The target, a DUF2283 domain-containing protein from Alphaproteobacteria, poses a mixed chemical problem. Its strands expose hydrophobic side chains and backbone hydrogen-bonding groups beside loops rich in acidic residues, so a binder must cover a greasy surface without stranding the charges around it.

Target sequence: MTEFKVSYDQRADVLYVTTESNGPSLATEGDDGIVWRHLTSDGRLVGVTVLDFESYWKHHMTQLTDQLATRFHVPQQLAETALLRQAS

The starting binder is a nanobody: QVQLVESGGGLVQPGGSLRLSCAASGIIFSSGFVGWYRQAPGKQRELVARSSSEGSTLYADSVKGRFTISRDNDKSTVYLQMNSLKPEDTAVYYCNIFEVDSGSFGPSSSWGQGTQVTVSS

This is the structural model for those sequences.
Amino acid sequence: MTEFKVSYDQRADVLYVTTESNGPSLATEGDDGIVWRHLTSDGRLVGVTVLDFESYWKHHMTQLTDQLATRFHVPQQLAETALLRQAS
Amino acid sequence: QVQLVESGGGLVQPGGSLRLSCAASGIIFSSGFVGWYRQAPGKQRELVARSSSEGSTLYADSVKGRFTISRDNDKSTVYLQMNSLKPEDTAVYYCNIFEVDSGSFGPSSSWGQGTQVTVSS
């Protein structure tokens, strides 16, 4: 059920990862330039924004994929695959 | 709109220290990530240090233990204390802010002019 849509803003070096985009969401600061997004309607986690993806997180990909897998409750391989789609 | 002005750079010997400042205006400073970045000639801009609104910090591996980021929300100012400087720290240093709220996207699109740091003997 969980499929990630990945979008990268090269000018800002920001990676956006979403699972669905119904309605308004709120941002909550996570660790180290990771921003979690939850629907205002029911609090469900629907996305994450990753700052400094090329300059920092590409050198810490295991840490990033672990956080994605943990917070979205998905297998780590699914999180890794989603991030590899951005690289293509 | 957000305006960022960096200062405090200069020429310094290896092993020396500098303190950079970034004055911000046009934003609620206390509600976002702030960060220091640097760009050396021929290289892409890279993250040096970041501070969350709650005070947690992150450092690039190359500067851990030598650089310290801090922020003064009352003055809307971010600092970077740079100790034990090395020639590879030579770059133009920039600050930027990512506002974390329901209406904002990404970091500020306005980068300042930066402040030059040159470390050479």
């Amino acid at each position: 059920m969980t499929e990630f849509k990945v979008s990268y803003d090269q000018r800002a070096d920001v990676l956006y990862v979403t699972t669905e985009s119904n309605g308004p969401s709120l941002a909550t600061e996570g660790d180290d330039g990771i921003v979690w997004r939850h629907l205002t309607s029911d609090g469900r986690l629907v996305g994450v924004t990753v700052l400094d993806f090329e300059s920092y997180w590409k050198h810490h990909m295991t840490q990033l994929t672990d956080q994605l897998a943990t917070r979205f409750h998905v297998p780590q391989q699914l999180a890794e695959t989603a991030l590899l789609r951005q690289a293509s | 709109q957000v305006q960022l002005v960096e200062s405090g750079g200069g020429l310094v010997q290896p092993g020396g220290s500098l303190r950079l400042s970034c004055a911000a205006s046009g934003i609620i400073f206390s509600s976002g990530f702030v960060g220091w970045y640097r760009q050396a000639p021929g290289k892409q801009r890279e993250l040096v240090a970041r501070s969350s609104s709650e005070g947690s910090t992150l450092y690039a591996d190359s500067v851990k233990g030598r650089f310290t980021i801090s922020r003064d929300n009352d003055k809307s100012t971010v600092y970077l204390q740079m100790n034990s400087l090395k020639p590879e720290d030579t770059a133009v240093y920039y600050c930027n802010i990512f506002e974390v709220d329901s209406g904002s996207f990404g970091p500020s699109s306005s980068w300042g002019q930066g402040t030059q740091v040159t470390v050479s003997s």

Numbering runs sequentially along each chain, not by an antibody scheme. All structures and binding effects here are computed, and none has been measured. Each variant is compared with the parent, the best design up to that point.

## Variant 1

Q: What does S104T do in the binder's CDR3?

A: Predicted affinity is essentially unchanged, and the starting design remains the parent. Neither serine nor threonine makes a lasting contact with the target here.

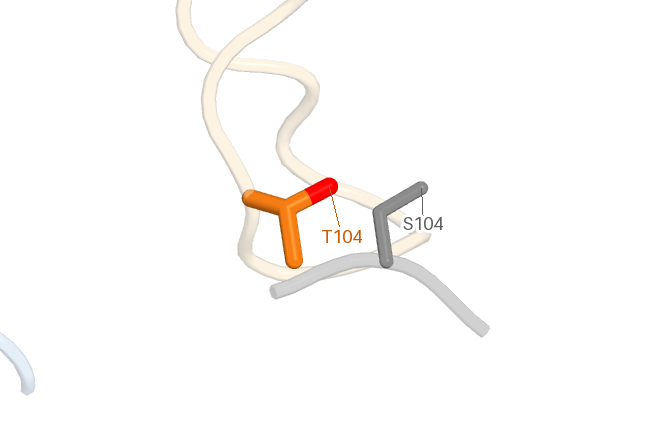
S104T with the old binder overlaid on the new pose and no target residue near enough to draw; close-ups show old side chains gray, new ones orange and target residues blue. Here and below, any dashes link polar atoms that lie close in one sampled model; the text counts only contacts that most of the models share.

## Variant 2

Q: How does E54R+P107A fare?

A: It scores above the parent, and both edits are kept. In CDR2, E54 only grazes target E29, whereas R54 hydrogen-bonds to its backbone; a positive charge plausibly suits this acidic region. In CDR3, A107 gives up proline's packing on target A12 and V14, while binder D101 and F105 gain contacts with target R37. Either edit could be responsible.

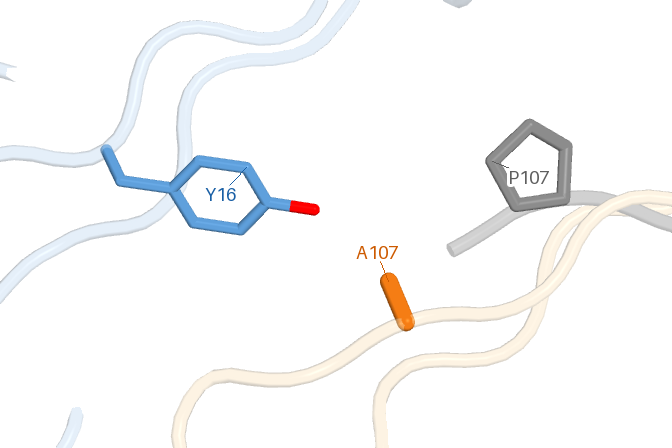
P107A near target Y16, with the old binder overlaid on the new pose.

## Variant 3

Q: What follows from R50G+T57I in CDR2?

A: Predicted affinity decreases sharply, and no reliable complex emerges. In the parent, R50 forms a salt bridge with target D52, bonds to the backbone of target D32 and packs on target L51. T57 hardly reaches the target, so losing the arginine is the likelier cause.

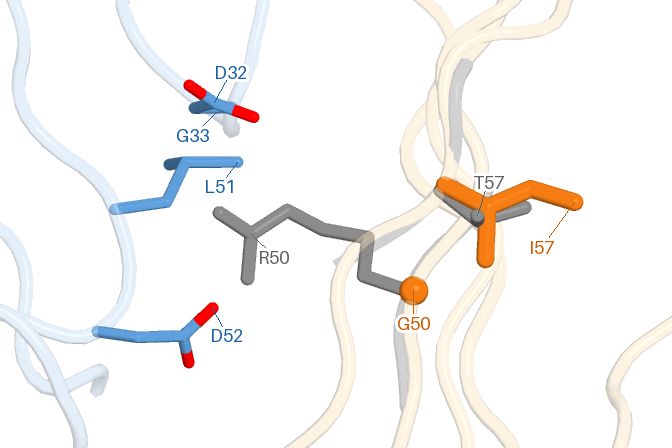
R50G+T57I overlaid on the parent's pose, with target D32, G33, L51 and D52.

## Variant 4

Q: What about S52K, also in CDR2?

A: It is predicted to weaken binding greatly, leaving the binder's placement uncertain. Binder S52 only brushes target E29. Lysine would complement that charge, but may be too long for the space.

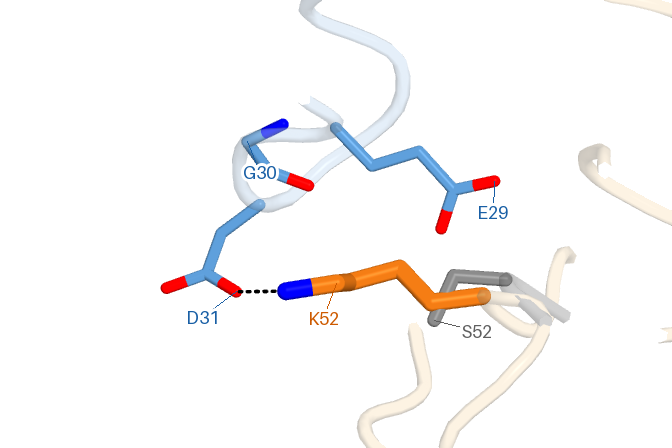
S52K with target E29, G30 and D31.

## Variant 5

Q: How does S104A compare?

A: It scores level with the parent and is not kept. The backbone of S104 now bonds to target R37, a link that fades with alanine. Binder V100 regains packing on target E29 as a few other contacts lapse, with no apparent net effect.

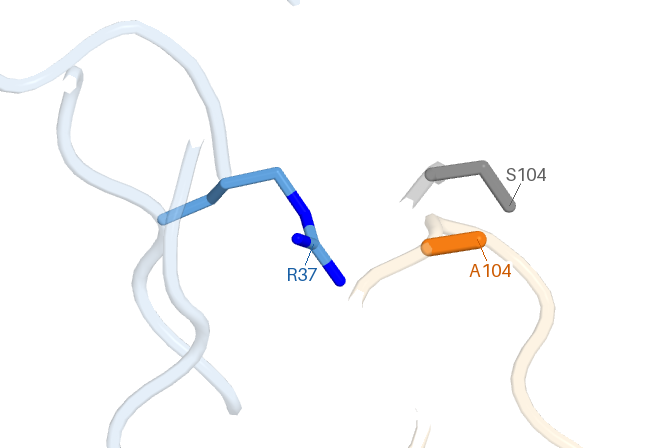
S104A beside target R37.

## Variant 6

Q: What is the effect of F98L in CDR3?

A: Predicted affinity increases, making this the new parent. Leucine covers target V14 and L51 just as phenylalanine does. Its smaller size may let the loop settle against the strands, since new hydrogen bonds join the backbone of binder S102 to that of target A27, and the backbone of binder A107 to target Y16.

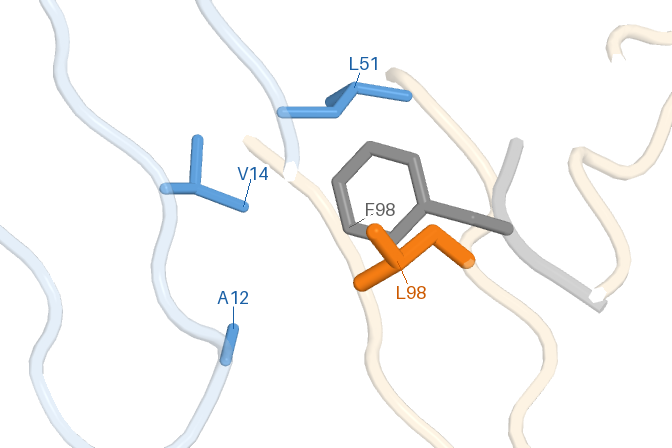
F98L with target A12, V14 and L51.

## Variant 7

Q: What happens with V100I+S102Q+F105G in CDR3?

A: The combination is computed to be favorable, and all three edits carry forward. I100 stays on target V35, and Q102 retains the backbone pairing with target A27. G105 trades phenylalanine's packing on target Y16, T18, R37 and G47 for a backbone bond to target T49, while binder G103 gains one to target S25. Closer backbone contact may outweigh the lost ring, though no edit is isolated.

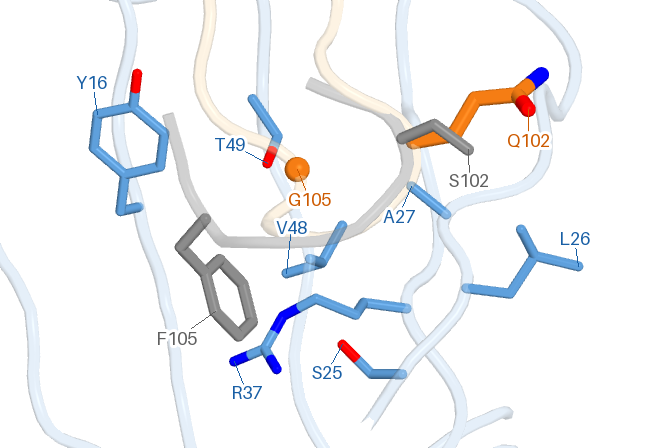
F105G and S102Q with target residues including Y16, S25, A27, R37 and T49.

## Variant 8

Q: Where does F33N+G106I rank?

A: It scores above the parent and replaces it. In CDR1, F33 packs on target E29, V35 and L51; N33 still touches L51 but offers the E29 carboxylate a hydrogen bond. In CDR3, I106 packs on target Y16, which glycine scarcely reaches. Binder S56 also engages target D31. Both edits look chemically apt, but their contributions cannot be separated.

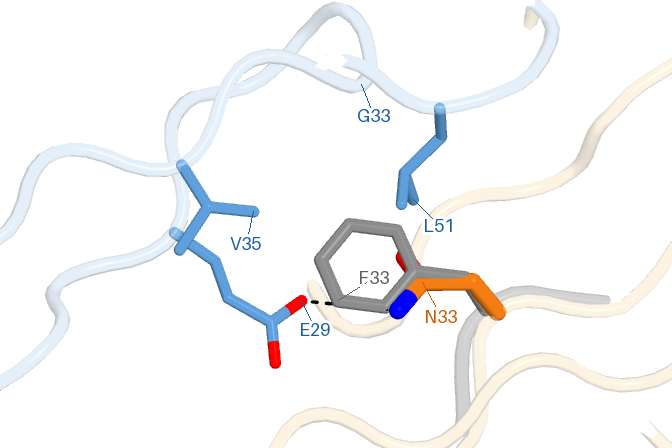
F33N with target E29, G33, V35 and L51.

## Variant 9

Q: What does L58W+G103D do?

A: It is expected to hurt considerably. In CDR2, W58 rests on target Y56 as leucine does, and D103 preserves the backbone bond to target S25. The losses lie elsewhere: framework Y37 loses contacts with target D13 and D52, and binder N33 leaves target L51.

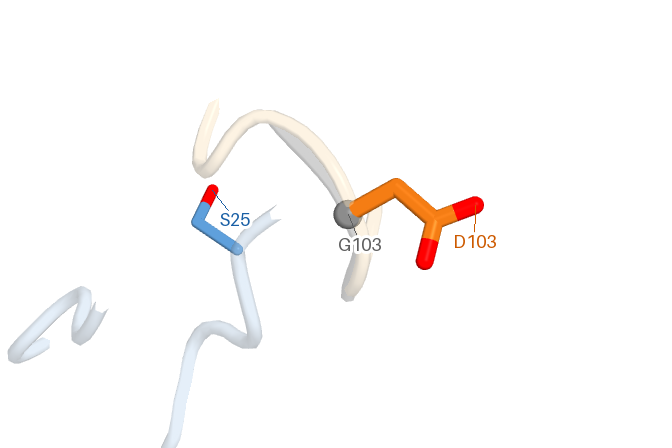
G103D beside target S25.

## Variant 10

Q: And L58W by itself?

A: Predicted affinity decreases steeply, so this edit alone suffices for a large loss. Tryptophan packs on target S55 instead of Y56, and binder Y37 loses its hydrogen bonds to target D13 and D52. The bulky ring probably pushes the framework out of position.

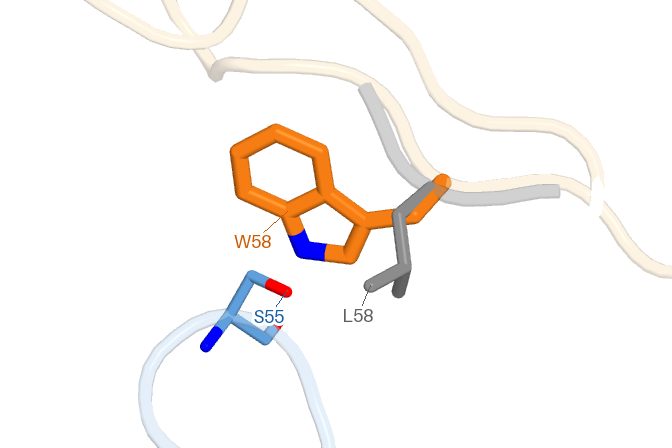
L58W near target S55, with the old binder overlaid on the new pose.

## Variant 11

Q: How does V34A+L58W behave?

A: It scores far below the parent. Binder position 34 has no stable target contact with either side chain. W58 reaches target Y56, but framework L47 loses that residue and binder Y37 loses contacts with target D52 and S55, again suggesting crowding.

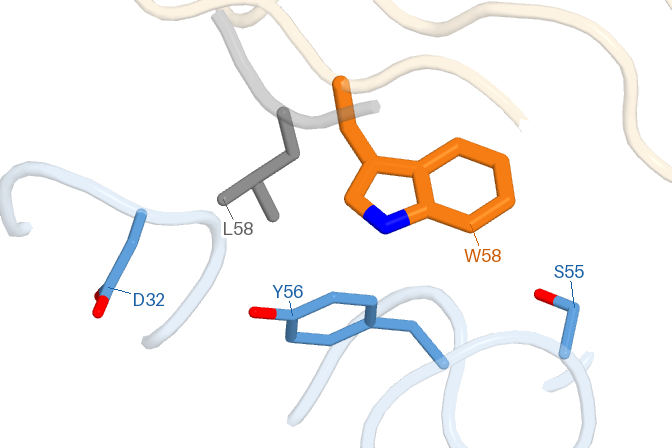
L58W with target D32, S55 and Y56.

## Variant 12

Q: What comes of S53T+L58W+G103D?

A: The set is computed to be strongly unfavorable. T53 keeps serine's hydrogen bond to target E29, D103 still bonds to target S25, and W58 lies on target Y56. Yet binder Y37 sheds contacts with target D13, D52 and S55, echoing the other tryptophan variants.

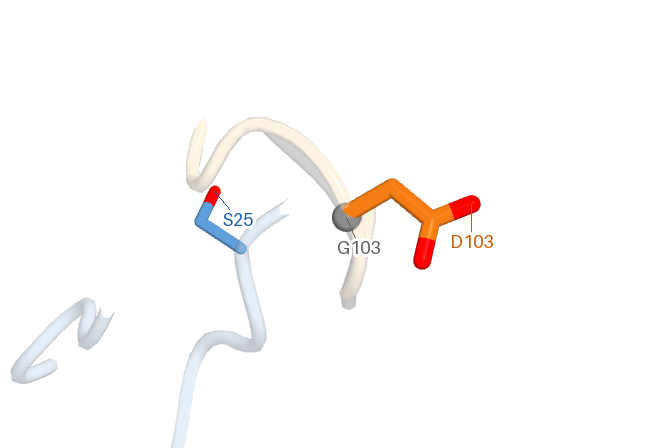
G103D next to target S25.

## Variant 13

Q: What about S53T+L58W+S104T?

A: This is predicted to weaken binding substantially. The edited positions retain their target partners, E29, Y56 and R37 respectively. However, binder Y37 loses packing on target D52 and S55, and framework R45 loses its bond to the backbone of target Q10. Tryptophan remains the likely cause.

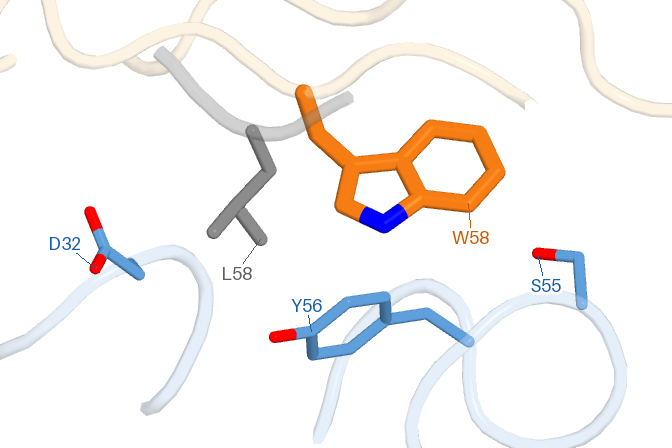
L58W alongside target D32, S55 and Y56.

## Variant 14

Q: How does S53T+G103D compare?

A: Predicted affinity holds steady, and the parent stays. The bonds to target E29 and S25 persist, and only binder S56's packing on target D31 is lost. This supports attributing variant 12's decline to L58W.

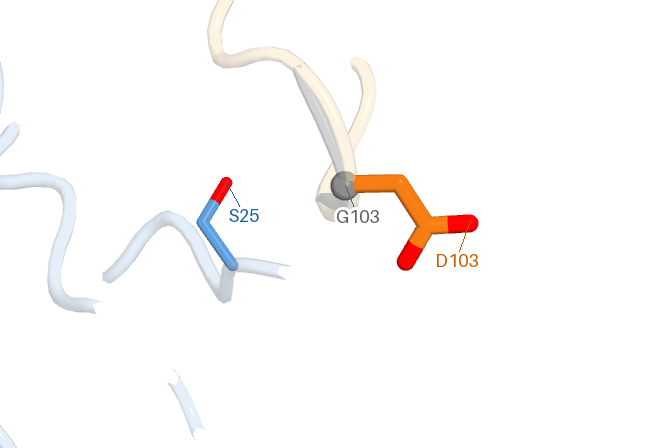
G103D with target S25.

## Variant 15

Q: What does G105D+I106P do in CDR3?

A: It is expected to hurt badly, even though D105 gains a salt bridge with target R37 and both new residues pack on target Y16. Gone are the backbone bonds to target T49 and S25, along with binder A107's packing on target V14. Replacing glycine or adding a rigid proline may distort the loop more than an ion pair can repay.

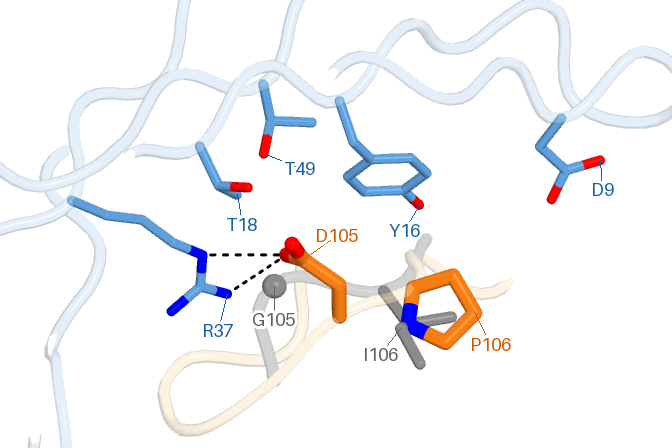
G105D+I106P with target D9, Y16, T18, R37 and T49, the old binder overlaid on the new pose.

## Variant 16

Q: What is the result of R50G+S104K?

A: It scores far below the parent, with no dependable binding geometry. Glycine cannot form R50's salt bridge with target D52, and K104 would bring a positive charge near target R37. Either could contribute, but the shared outcome with variant 3 points toward R50G.

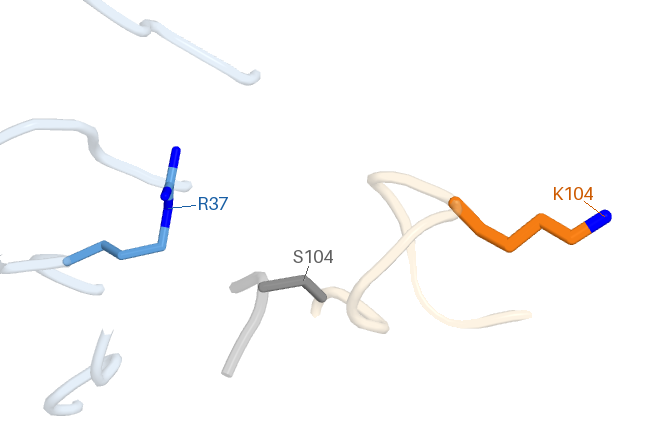
S104K near target R37, overlaid on the parent's pose.

## Variant 17

Q: What does S53T do alone?

A: It is computed to be neutral and is not adopted. Both side chains offer target E29 a hydroxyl, and the extra methyl appears to add nothing.

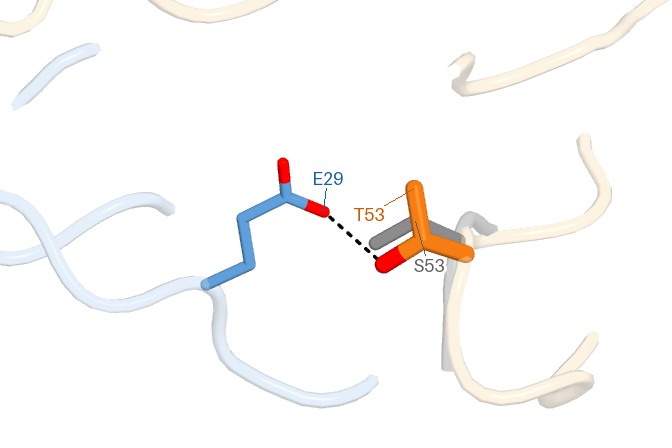
S53T beside target E29.

## Variant 18

Q: How does Y59I+Q102F fare?

A: It scores about the same, so the parent stands. Binder position 59 only skims target Y56 in either form. F102 pairs with target A27 through the backbone, which probably explains why such a different side chain is tolerated.

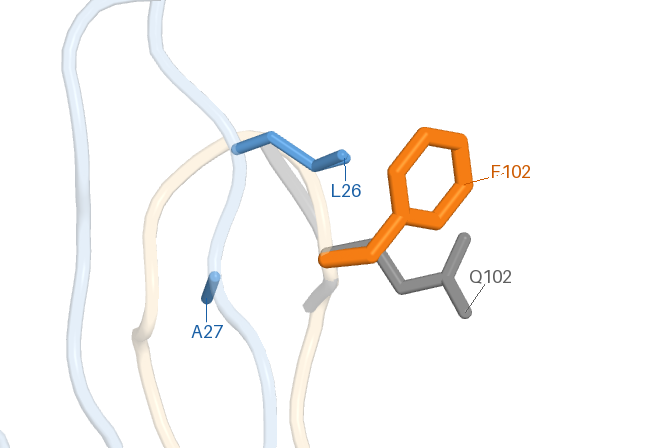
Q102F with target L26 and A27.

## Variant 19

Q: What follows from L98N+G105T in CDR3?

A: Predicted affinity decreases, and neither edit is kept. Polar N98 still touches target L51 but no longer covers target V14. T105 packs on target R37, while the backbone bonds to target T49 and S25 disappear, as in variant 15. Poorer hydrophobic cover and a shifted loop may both contribute.

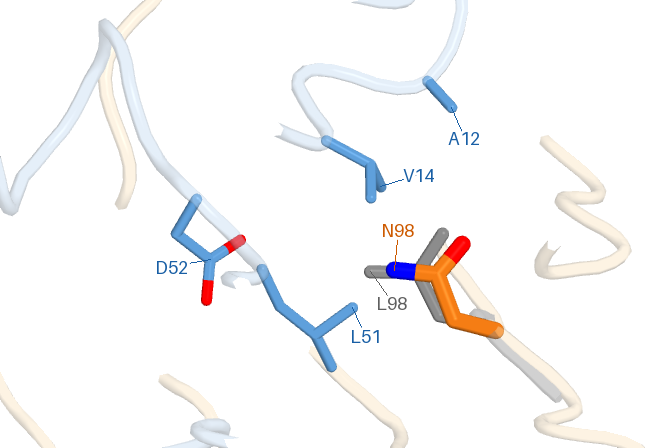
L98N with target A12, V14, L51 and D52.

## The resulting design

The best design is variant 8, carrying F33N+E54R+F98L+V100I+S102Q+F105G+G106I+P107A. Its predicted affinity is far above that of the starting nanobody, and its interface is modelled with confidence.

Final sequence: QVQLVESGGGLVQPGGSLRLSCAASGIIFSSGNVGWYRQAPGKQRELVARSSSRGSTLYADSVKGRFTISRDNDKSTVYLQMNSLKPEDTAVYYCNILEIDQGSGIASSSWGQGTQVTVSS

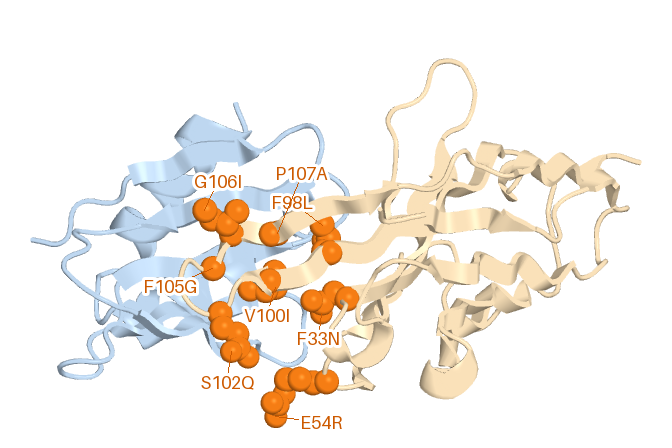
The whole final complex, with the target pale blue, the binder pale orange and side chains that differ from the start as orange spheres.

## What this target wants

On the target's hydrophobic strands, the predictions favor aliphatic side chains: binder L98 on target V14 and L51, I100 on target V35 and L51, and I106 on target Y16. They also favor a CDR3 whose backbone, from positions 102 to 105, bonds to target A27, S25, R37 and T49. Glycine appears best at binder position 105, while 102 and 103 tolerate other side chains.

Around the target's acids, they favor positive charges and hydrogen-bond donors. Binder R50 pairs with target D52, R54 pairs with target D31, and N33 and a hydroxyl at 53 bond to target E29. Framework Y37 bonds to target D13, D52 and S55, with binder L47 and L58 resting on target Y56.

The clearest edits to avoid are L58W and S52K, each predicted to be very costly on its own. Removing R50, making position 98 polar, replacing G105 and placing proline at 106 also look unfavorable, though each is tested only alongside another edit.